# Side-chain replacements in a nanobody against a Nocardia STAS domain protein

We start with a nanobody that lays CDR2, CDR3 and part of its framework against the strands and neighbouring helices of its target, a STAS domain-containing protein from Nocardia. All structures and outcomes here are computed predictions, untested by experiment.

The target: MTDFRSTSRVSATGATPTCVIAGEIDIRTVEGFRSTLLGALRSGEPAIVDLTRVTFFGVAGLRALVEARDYAAAQQISMWIIGSHCVERLLVVAGLGDDFGIRR

The starting binder: EVQLVESGGGLVQPGGSLRLSCAASGGTSSLEDVGWFRQAPGKEREFVAAIDSRRGSTAYADSVKGRFTISADNSKNTAYLQMNSLKPEDTAVYYCAKLDRYRFSDWGQGTLVTVSS

Co-folded model of the target and the binder:
């Protein structure tokens, strides 16, 4: 049996929450990913989403990330990303490179 | 290509101050939005401060709030991190990164700050 779950840690210090996401983000793990992102944005403070430890990032993860970005924009909350190669590659392939400031 | 170079690190006693600089050259004409991160030996990289001019806001990690101030001088294509009331816990290699829309990128090589008696 292969474990496809992601692990995430959120440091909610009241200043700037940081979500450190690790592992694989796919259909089986995306609900945890989505909840973590939206939870970090609830404070209204800028949130850091550190994806550098993500080893797989599928379309379900992409949709969740865009949903969180859109929610943050609607609430006037800054959401900032530190990507990994797999995350950035999928963003570019999906036509979202310019949206996320990825220059190759 | 954007190239970021940090400077201003060094050895300082507890309670002292340092100002770090992050100078940009290459593809962008200004370094408007920037973040500072740090990594102590054996620890994960942590966020320190950022400027997001699109929203007119700055953000600080709780551990540095009130002691550190981030600023930018667009005419010099340089961002600064003024670090006051330094503590041994602030010892780390400090990195700057460009904030491009929603993403931190173009990381510098880092400057070492050591706070020790």
């Amino acid at each position: 049996m292969t474990d496809f779950r992601s692990t995430s840690r959120v440091s909610a210090t009241g200043a700037t929450p940081t979500c450190v996401i690790a592992g694989e983000i796919d259909i089986r793990t995306v609900e945890g990913f989505r909840s973590t992102l939206l939870g970090a944005l609830r404070s209204g403070e800028p949130a850091i989403v550190d994806l550098t430890r993500v080893t797989f990032f599928g379309v379900a993860g992409l949709r969740a990330l865009v949903e969180a970005r859109d929610y943050a924009a609607a609430q006037q909350i800054s959401m900032w990303i530190i990507g990994s190669h797999c995350v950035e590659r999928l963003l570019v392939v999906a036509g979202l490179g310019d949206d996320f400031g990825i220059r190759r | 290509e954007v190239q970021l170079v940090e400077s201003g690190g060094g050895l300082v006693q507890p309670g002292g101050s340092l100002r770090l600089s992050c100078a940009a050259s290459g593809g962008t004409s200004s370094l408007e939005d920037v973040g500072w991160f740090r990594q102590a030996p054996g620890k994960e990289r942590e966020f320190v401060a950022a400027i997001d001019s699109r929203r007119g806001s700055t953000a600080y990690a709780d551990s540095v709030k009130g002691r550190f101030t981030i600023s930018a001088d667009n005419s010099k294509n340089t961002a600064y991190l003024q670090m006051n009331s330094l503590k041994p816990e602030d010892t780390a290699v400090y990195y700057c990164a460009k904030l491009d829309r929603y993403r931190f990128s173009d990381w510098g090589q880092g400057t070492l700050v050591t706070v020790s008696s």

Numbering is sequential along each chain. The binder's Ala50, Asp52, Ala59, Leu99 and Phe104 gather around target Trp80, while its Tyr102 and Phe104 make backbone hydrogen bonds with target Ile81. Each mutant is built from the best design so far, which we call the parent, and replacements are always in the binder.

1. We begin in CDR3 with Arg101Met and Tyr102Leu. Arg101 touches target Asp99 and hydrogen-bonds to the Asp98 backbone; Tyr102 lies against target Arg69 and Phe100. The thing to know about this pair is that it weakens the predicted interaction. The binder shifts, both new side chains meet target Ile81, and both positions lose their hydrogen bonds. Those losses may explain it, though we cannot blame either replacement alone.

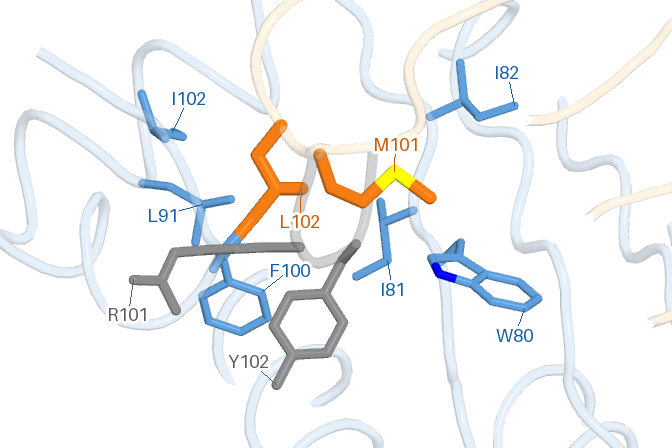
Arg101Met and Tyr102Leu near target Ile81, Leu91 and Phe100, with the old binder laid onto the new pose, old side chains gray, new ones orange and target residues blue. Only one of the repeated predictions is pictured each time, with dashes for its possible hydrogen bonds; the text goes by what most predictions agree on, which may be fewer bonds.

2. Next come Arg55Tyr and Arg103Lys. In CDR2, Arg55 touches target Ser78; in CDR3, Arg103 forms a salt bridge with target Glu88. On this prediction, the pair would leave binding about the same, so the parent stays. Lysine keeps the bridge and tyrosine adds target Gln76 and Ile77, perhaps offsetting lost hydrogen bonds to the target backbone.

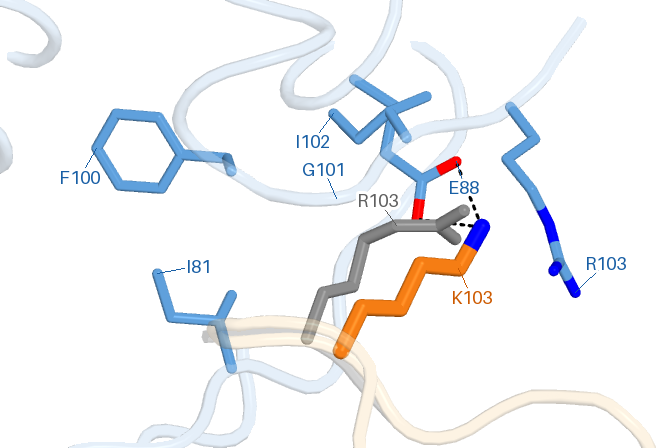
Arg103Lys beside target Glu88, Gly101 and Ile102.

3. Tyr102Phe removes the hydroxyl from the ring beside target Arg69 and Phe100. The computed verdict is detrimental. The ring moves toward target Val87, Glu88 and Leu91, and its backbone hydrogen bond with target Ile81 disappears. In this parent, the new packing apparently fails to repay that loss.

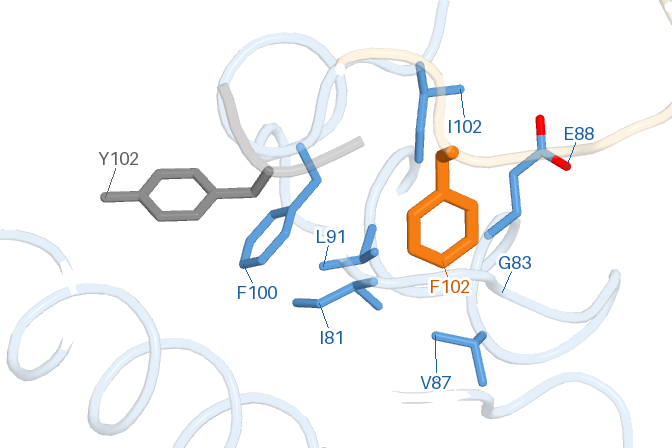
Tyr102Phe near target Ile81, Val87 and Leu91, with the old binder laid onto the new pose.

4. Asp52Ala removes a CDR2 carboxylate that hydrogen-bonds to target Ser78 and Trp80. If the binder takes this on, its engagement will likely be severely impaired. The mutant cannot be placed reliably on the target, suggesting that these bonds, which a methyl group cannot make, anchor CDR2.

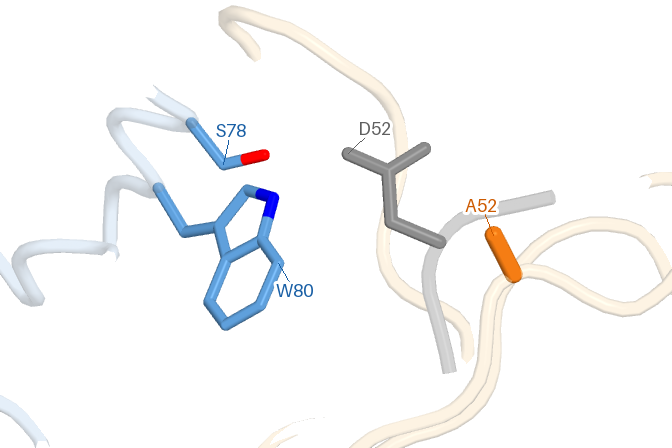
Asp52Ala laid onto the parent's pose, beside target Ser78 and Trp80.

5. Tyr102Asp puts an acid where the ring meets target Arg69 and Phe100. Compared with its parent, this mutant is predicted to be a far weaker binder. No trustworthy arrangement emerges. A short, charged side chain is probably a poor substitute in these largely hydrophobic surroundings.

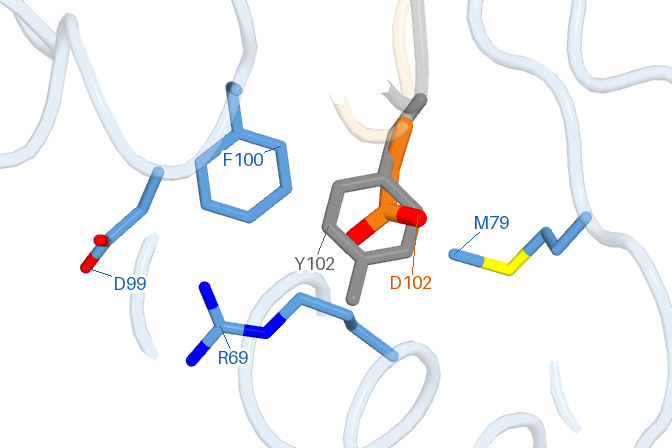
Tyr102Asp with target Arg69, Asp99 and Phe100.

6. Phe104Met changes the CDR3 ring resting on target Trp80 and Ile82. What to know here is that the modelled interaction weakens greatly. The binder's position becomes uncertain, so contacts offer no explanation, though methionine may be too flexible to hold this spot.

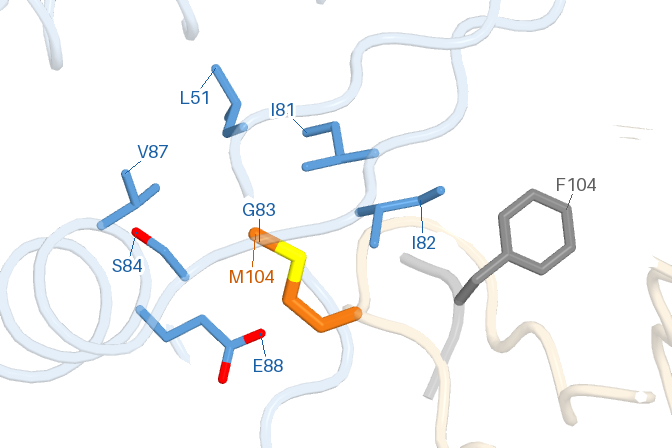
Phe104Met laid onto the parent's pose, near target Ile81 and Ile82.

7. Arg55Leu and Arg103Ser replace the arginines that meet target Ser78 and Glu88, respectively. On this prediction, they would make binding weaker. Leucine still touches target Ser78, while serine bonds to the backbone of target Phe100 and gives up the Glu88 salt bridge. That bridge is the likelier cost, although the two replacements are not separated.

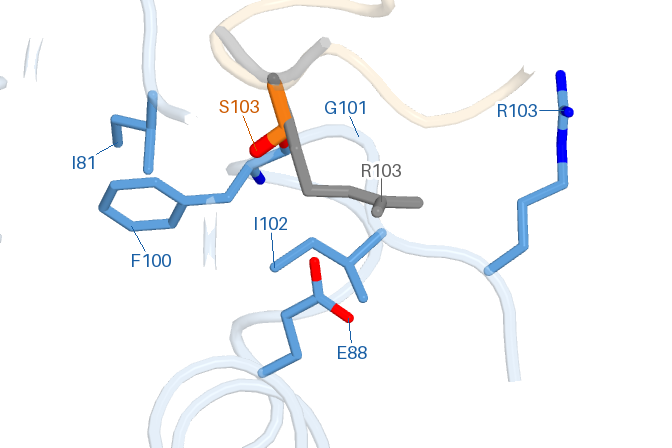
Arg103Ser beside target Glu88, Phe100 and Ile102.

8. Asp100Tyr enlarges a CDR3 residue that sits against target Gly101. The predicted verdict is unfavorable. Tyrosine only grazes target Met79 and Trp80, and the binder shifts, taking its Ala59 and Phe104 off that tryptophan. The damage seems to come from disturbed packing elsewhere.

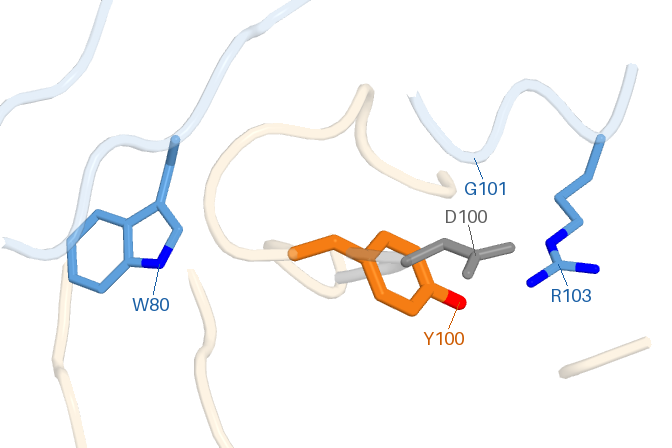
Asp100Tyr with the target's Trp80, Gly101 and Arg103.

9. Asp100Glu keeps the charge beside target Gly101 and adds one methylene. If the binder adopts it, engagement will likely be impaired. Glutamate makes little contact, the pose shifts again, and binder Tyr102 loses its backbone bond with target Ile81. Charge alone is apparently insufficient; aspartate's compact shape may help seat the loop.

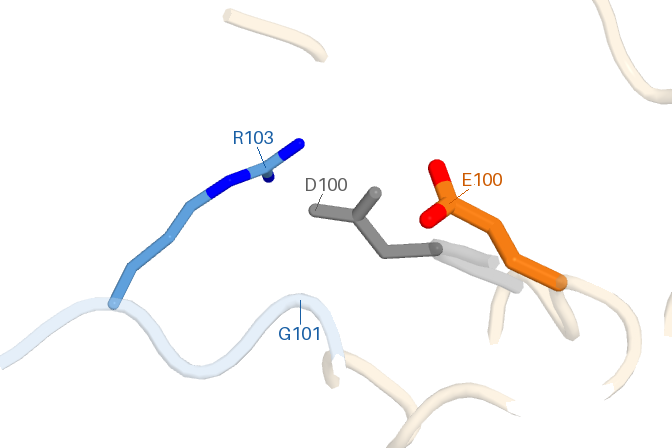
Asp100Glu with the target's Gly101 and Arg103.

10. Ala50Pro and Asp100Gly alter a CDR2 contact with target Trp80 and the CDR3 contact with target Gly101. Built from the same parent, this mutant is expected to bind far more weakly. It finds no convincing pose. Proline could distort the backbone and glycine could loosen the loop, but we cannot tell which matters.

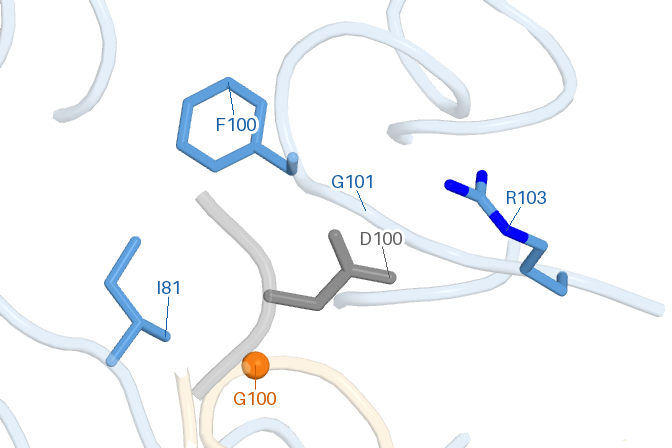
Asp100Gly laid onto the parent's pose, near target Phe100 and Gly101.

11. Leu99Phe puts a ring where CDR3's leucine touches target Trp80. The thing to know is that it greatly strengthens the predicted interaction, making this mutant our new parent. Phenylalanine reaches both Trp80 and Ile81 of the target, probably covering the strand better with its flat face. The binder resettles: its Phe47 gains target Ile82 and its Arg55 bonds to the backbone of target Gln76, while its Glu44 loses a salt bridge with target Arg53.

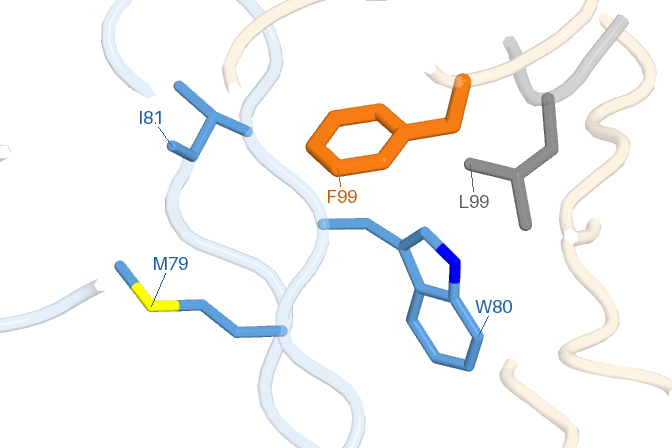
Leu99Phe beside target Met79, Trp80 and Ile81.

12. Now take Ser57Lys with Phe99Trp. Ser57, in CDR2, touches target Pro46 and hydrogen-bonds to Ser78; Phe99 covers target Trp80 and Ile81. On this prediction, binding would be much weaker. Tryptophan keeps the same partners, but lysine loses the hydrogen bond, and binder Tyr102 leaves target Val66 and Arg69. Either the missing bond or the extra bulk could be responsible.

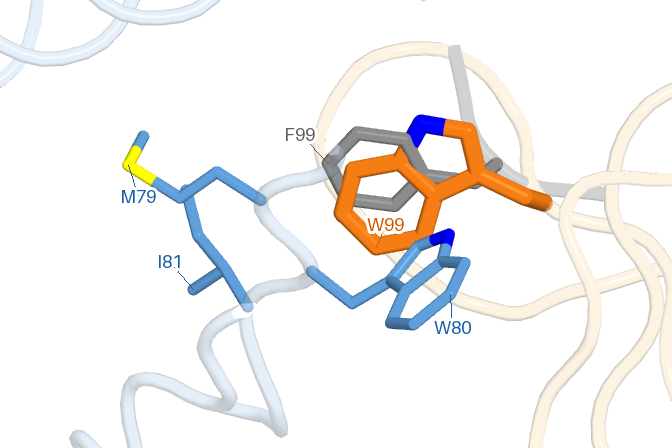
Phe99Trp beside target Met79, Trp80 and Ile81.

13. Phe104Leu exchanges a ring that now rests on target Trp80 for a branched side chain. The computed verdict is inconsequential, and the parent stays. In a shifted pose, leucine meets target Ile82 and makes a backbone bond with Ile81. Gains and losses seem to balance. Methionine was tried in a different parent, so we cannot rank the two directly.

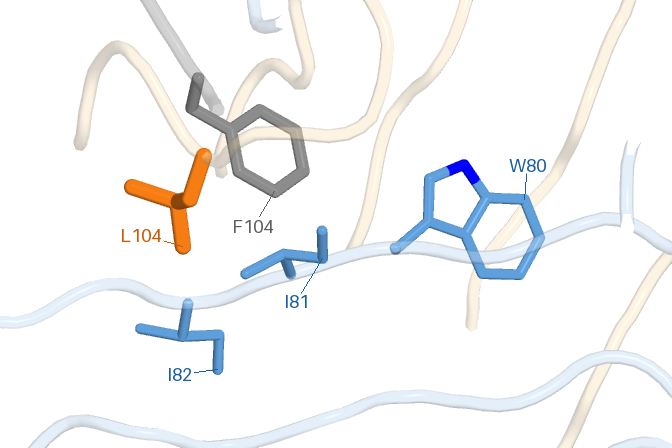
Phe104Leu with target Trp80, Ile81 and Ile82.

14. Asp52Ala returns, in a parent whose aspartate bonds to target Ser78 and touches Trp80. If the binder takes it on, engagement will likely suffer badly. Alanine still touches the tryptophan, but the pose moves and binder positions 52 and 57 both lose their bonds to target Ser78. This again points to a polar anchor.

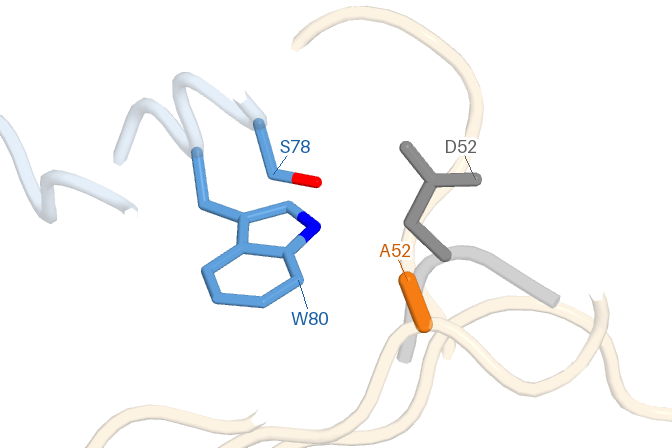
Asp52Ala beside target Ser78 and Trp80.

15. Thr58Ser comes with Tyr102Phe. In CDR2, Thr58 makes a backbone hydrogen bond to target Thr16; Tyr102 now lies against target Val66, Arg69, Leu91 and Leu96. This mutant is predicted to be the stronger binder, and both replacements pass into the parent. Serine makes scant contact, while phenylalanine settles among target Leu62, Leu65, Val66, Ile81, Val87 and Phe100. That hydrophobic pocket plausibly suits a ring without a hydroxyl. The contrast with mutant 3 may reflect the pose that comes with binder Phe99, though Thr58Ser could also contribute.

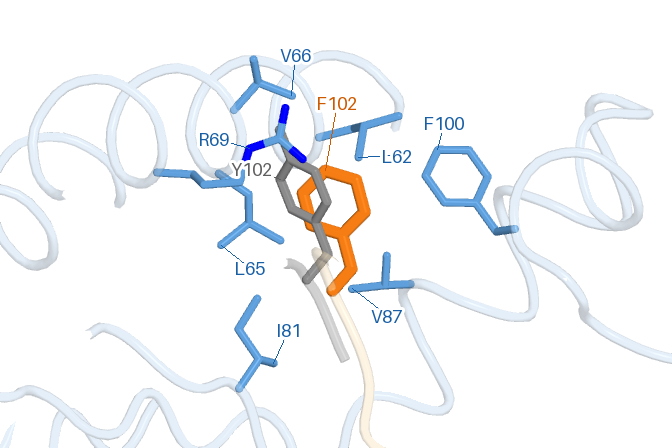
Tyr102Phe among target Leu62, Leu65, Val66, Ile81, Val87 and Phe100.

16. Asp33Tyr changes a CDR1 residue that now touches and hydrogen-bonds to target Trp80. The point to take away is that it sharply weakens the predicted interaction. No dependable pose remains. The large ring probably crowds the tryptophan while removing its carboxylate partner.

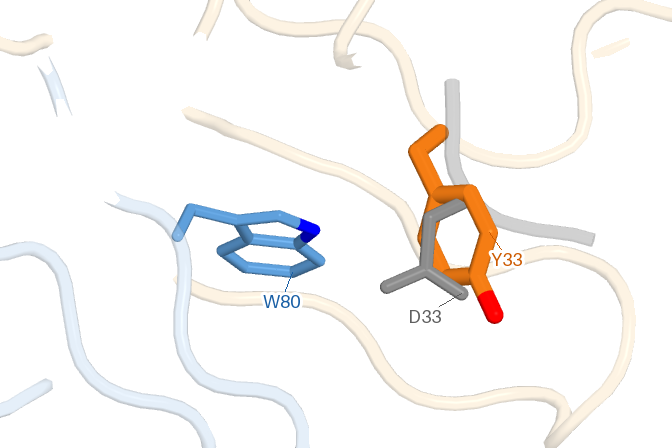
Asp33Tyr beside target Trp80.

17. Asp52Asn and Phe102Trp alter the hydrogen-bond partner of target Ser78 and the ring in the hydrophobic pocket. On this prediction, they would make binding weaker. Asparagine only brushes target Ser78 and Trp80, while the new tryptophan loses target Leu62, Leu65 and Val66 and reaches Ser84 and Leu91. A loosened anchor, an oversized ring or both could explain it.

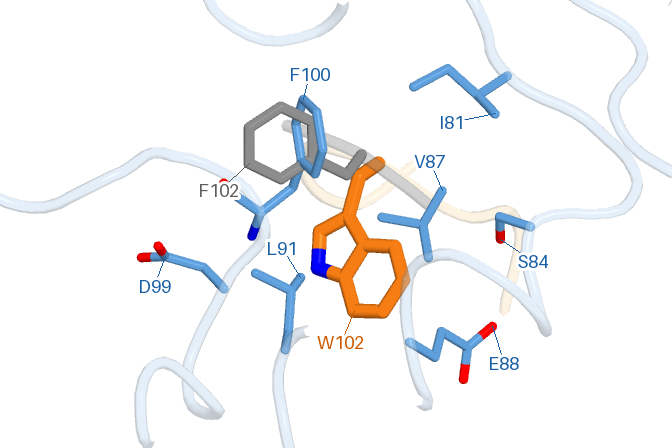
Phe102Trp near target Ile81, Ser84, Leu91 and Phe100.

The best design is therefore mutant 15, which carries Thr58Ser, Leu99Phe and Tyr102Phe. Its interface is confidently modelled, and it is predicted to bind far better than the starting design.

Its sequence: EVQLVESGGGLVQPGGSLRLSCAASGGTSSLEDVGWFRQAPGKEREFVAAIDSRRGSSAYADSVKGRFTISADNSKNTAYLQMNSLKPEDTAVYYCAKFDRFRFSDWGQGTLVTVSS

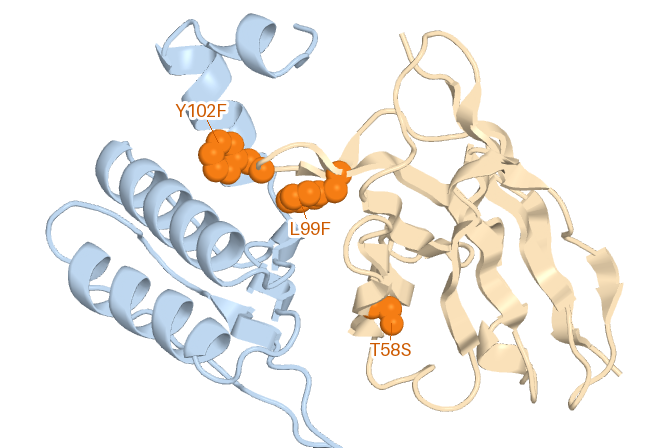
The whole final complex, with the target pale blue, the binder pale orange and side chains that differ from the start as orange spheres.

So what does this target want? The predictions favor hydrophobic CDR3 side chains along the target strand from Trp80 to Ile82: phenylalanine at binder position 99, the clearest single gain, and phenylalanine or leucine at 104. Alongside binder Phe99 and Ser58, they also favor phenylalanine at 102, reaching between that strand and the helices.

Around this core, they favor short polar binder residues, with Asp33 bonding to target Trp80, and Asp52 and Ser57 to target Ser78. Binder position 100 fares best as aspartate, and 103 appears to need a positive charge facing target Glu88. They argue against alanine at 52, tyrosine at 33, aspartate at 102, longer side chains at 100 and methionine at 104. Tryptophan at 99 or 102 also looks unpromising, though that evidence comes only from paired replacements.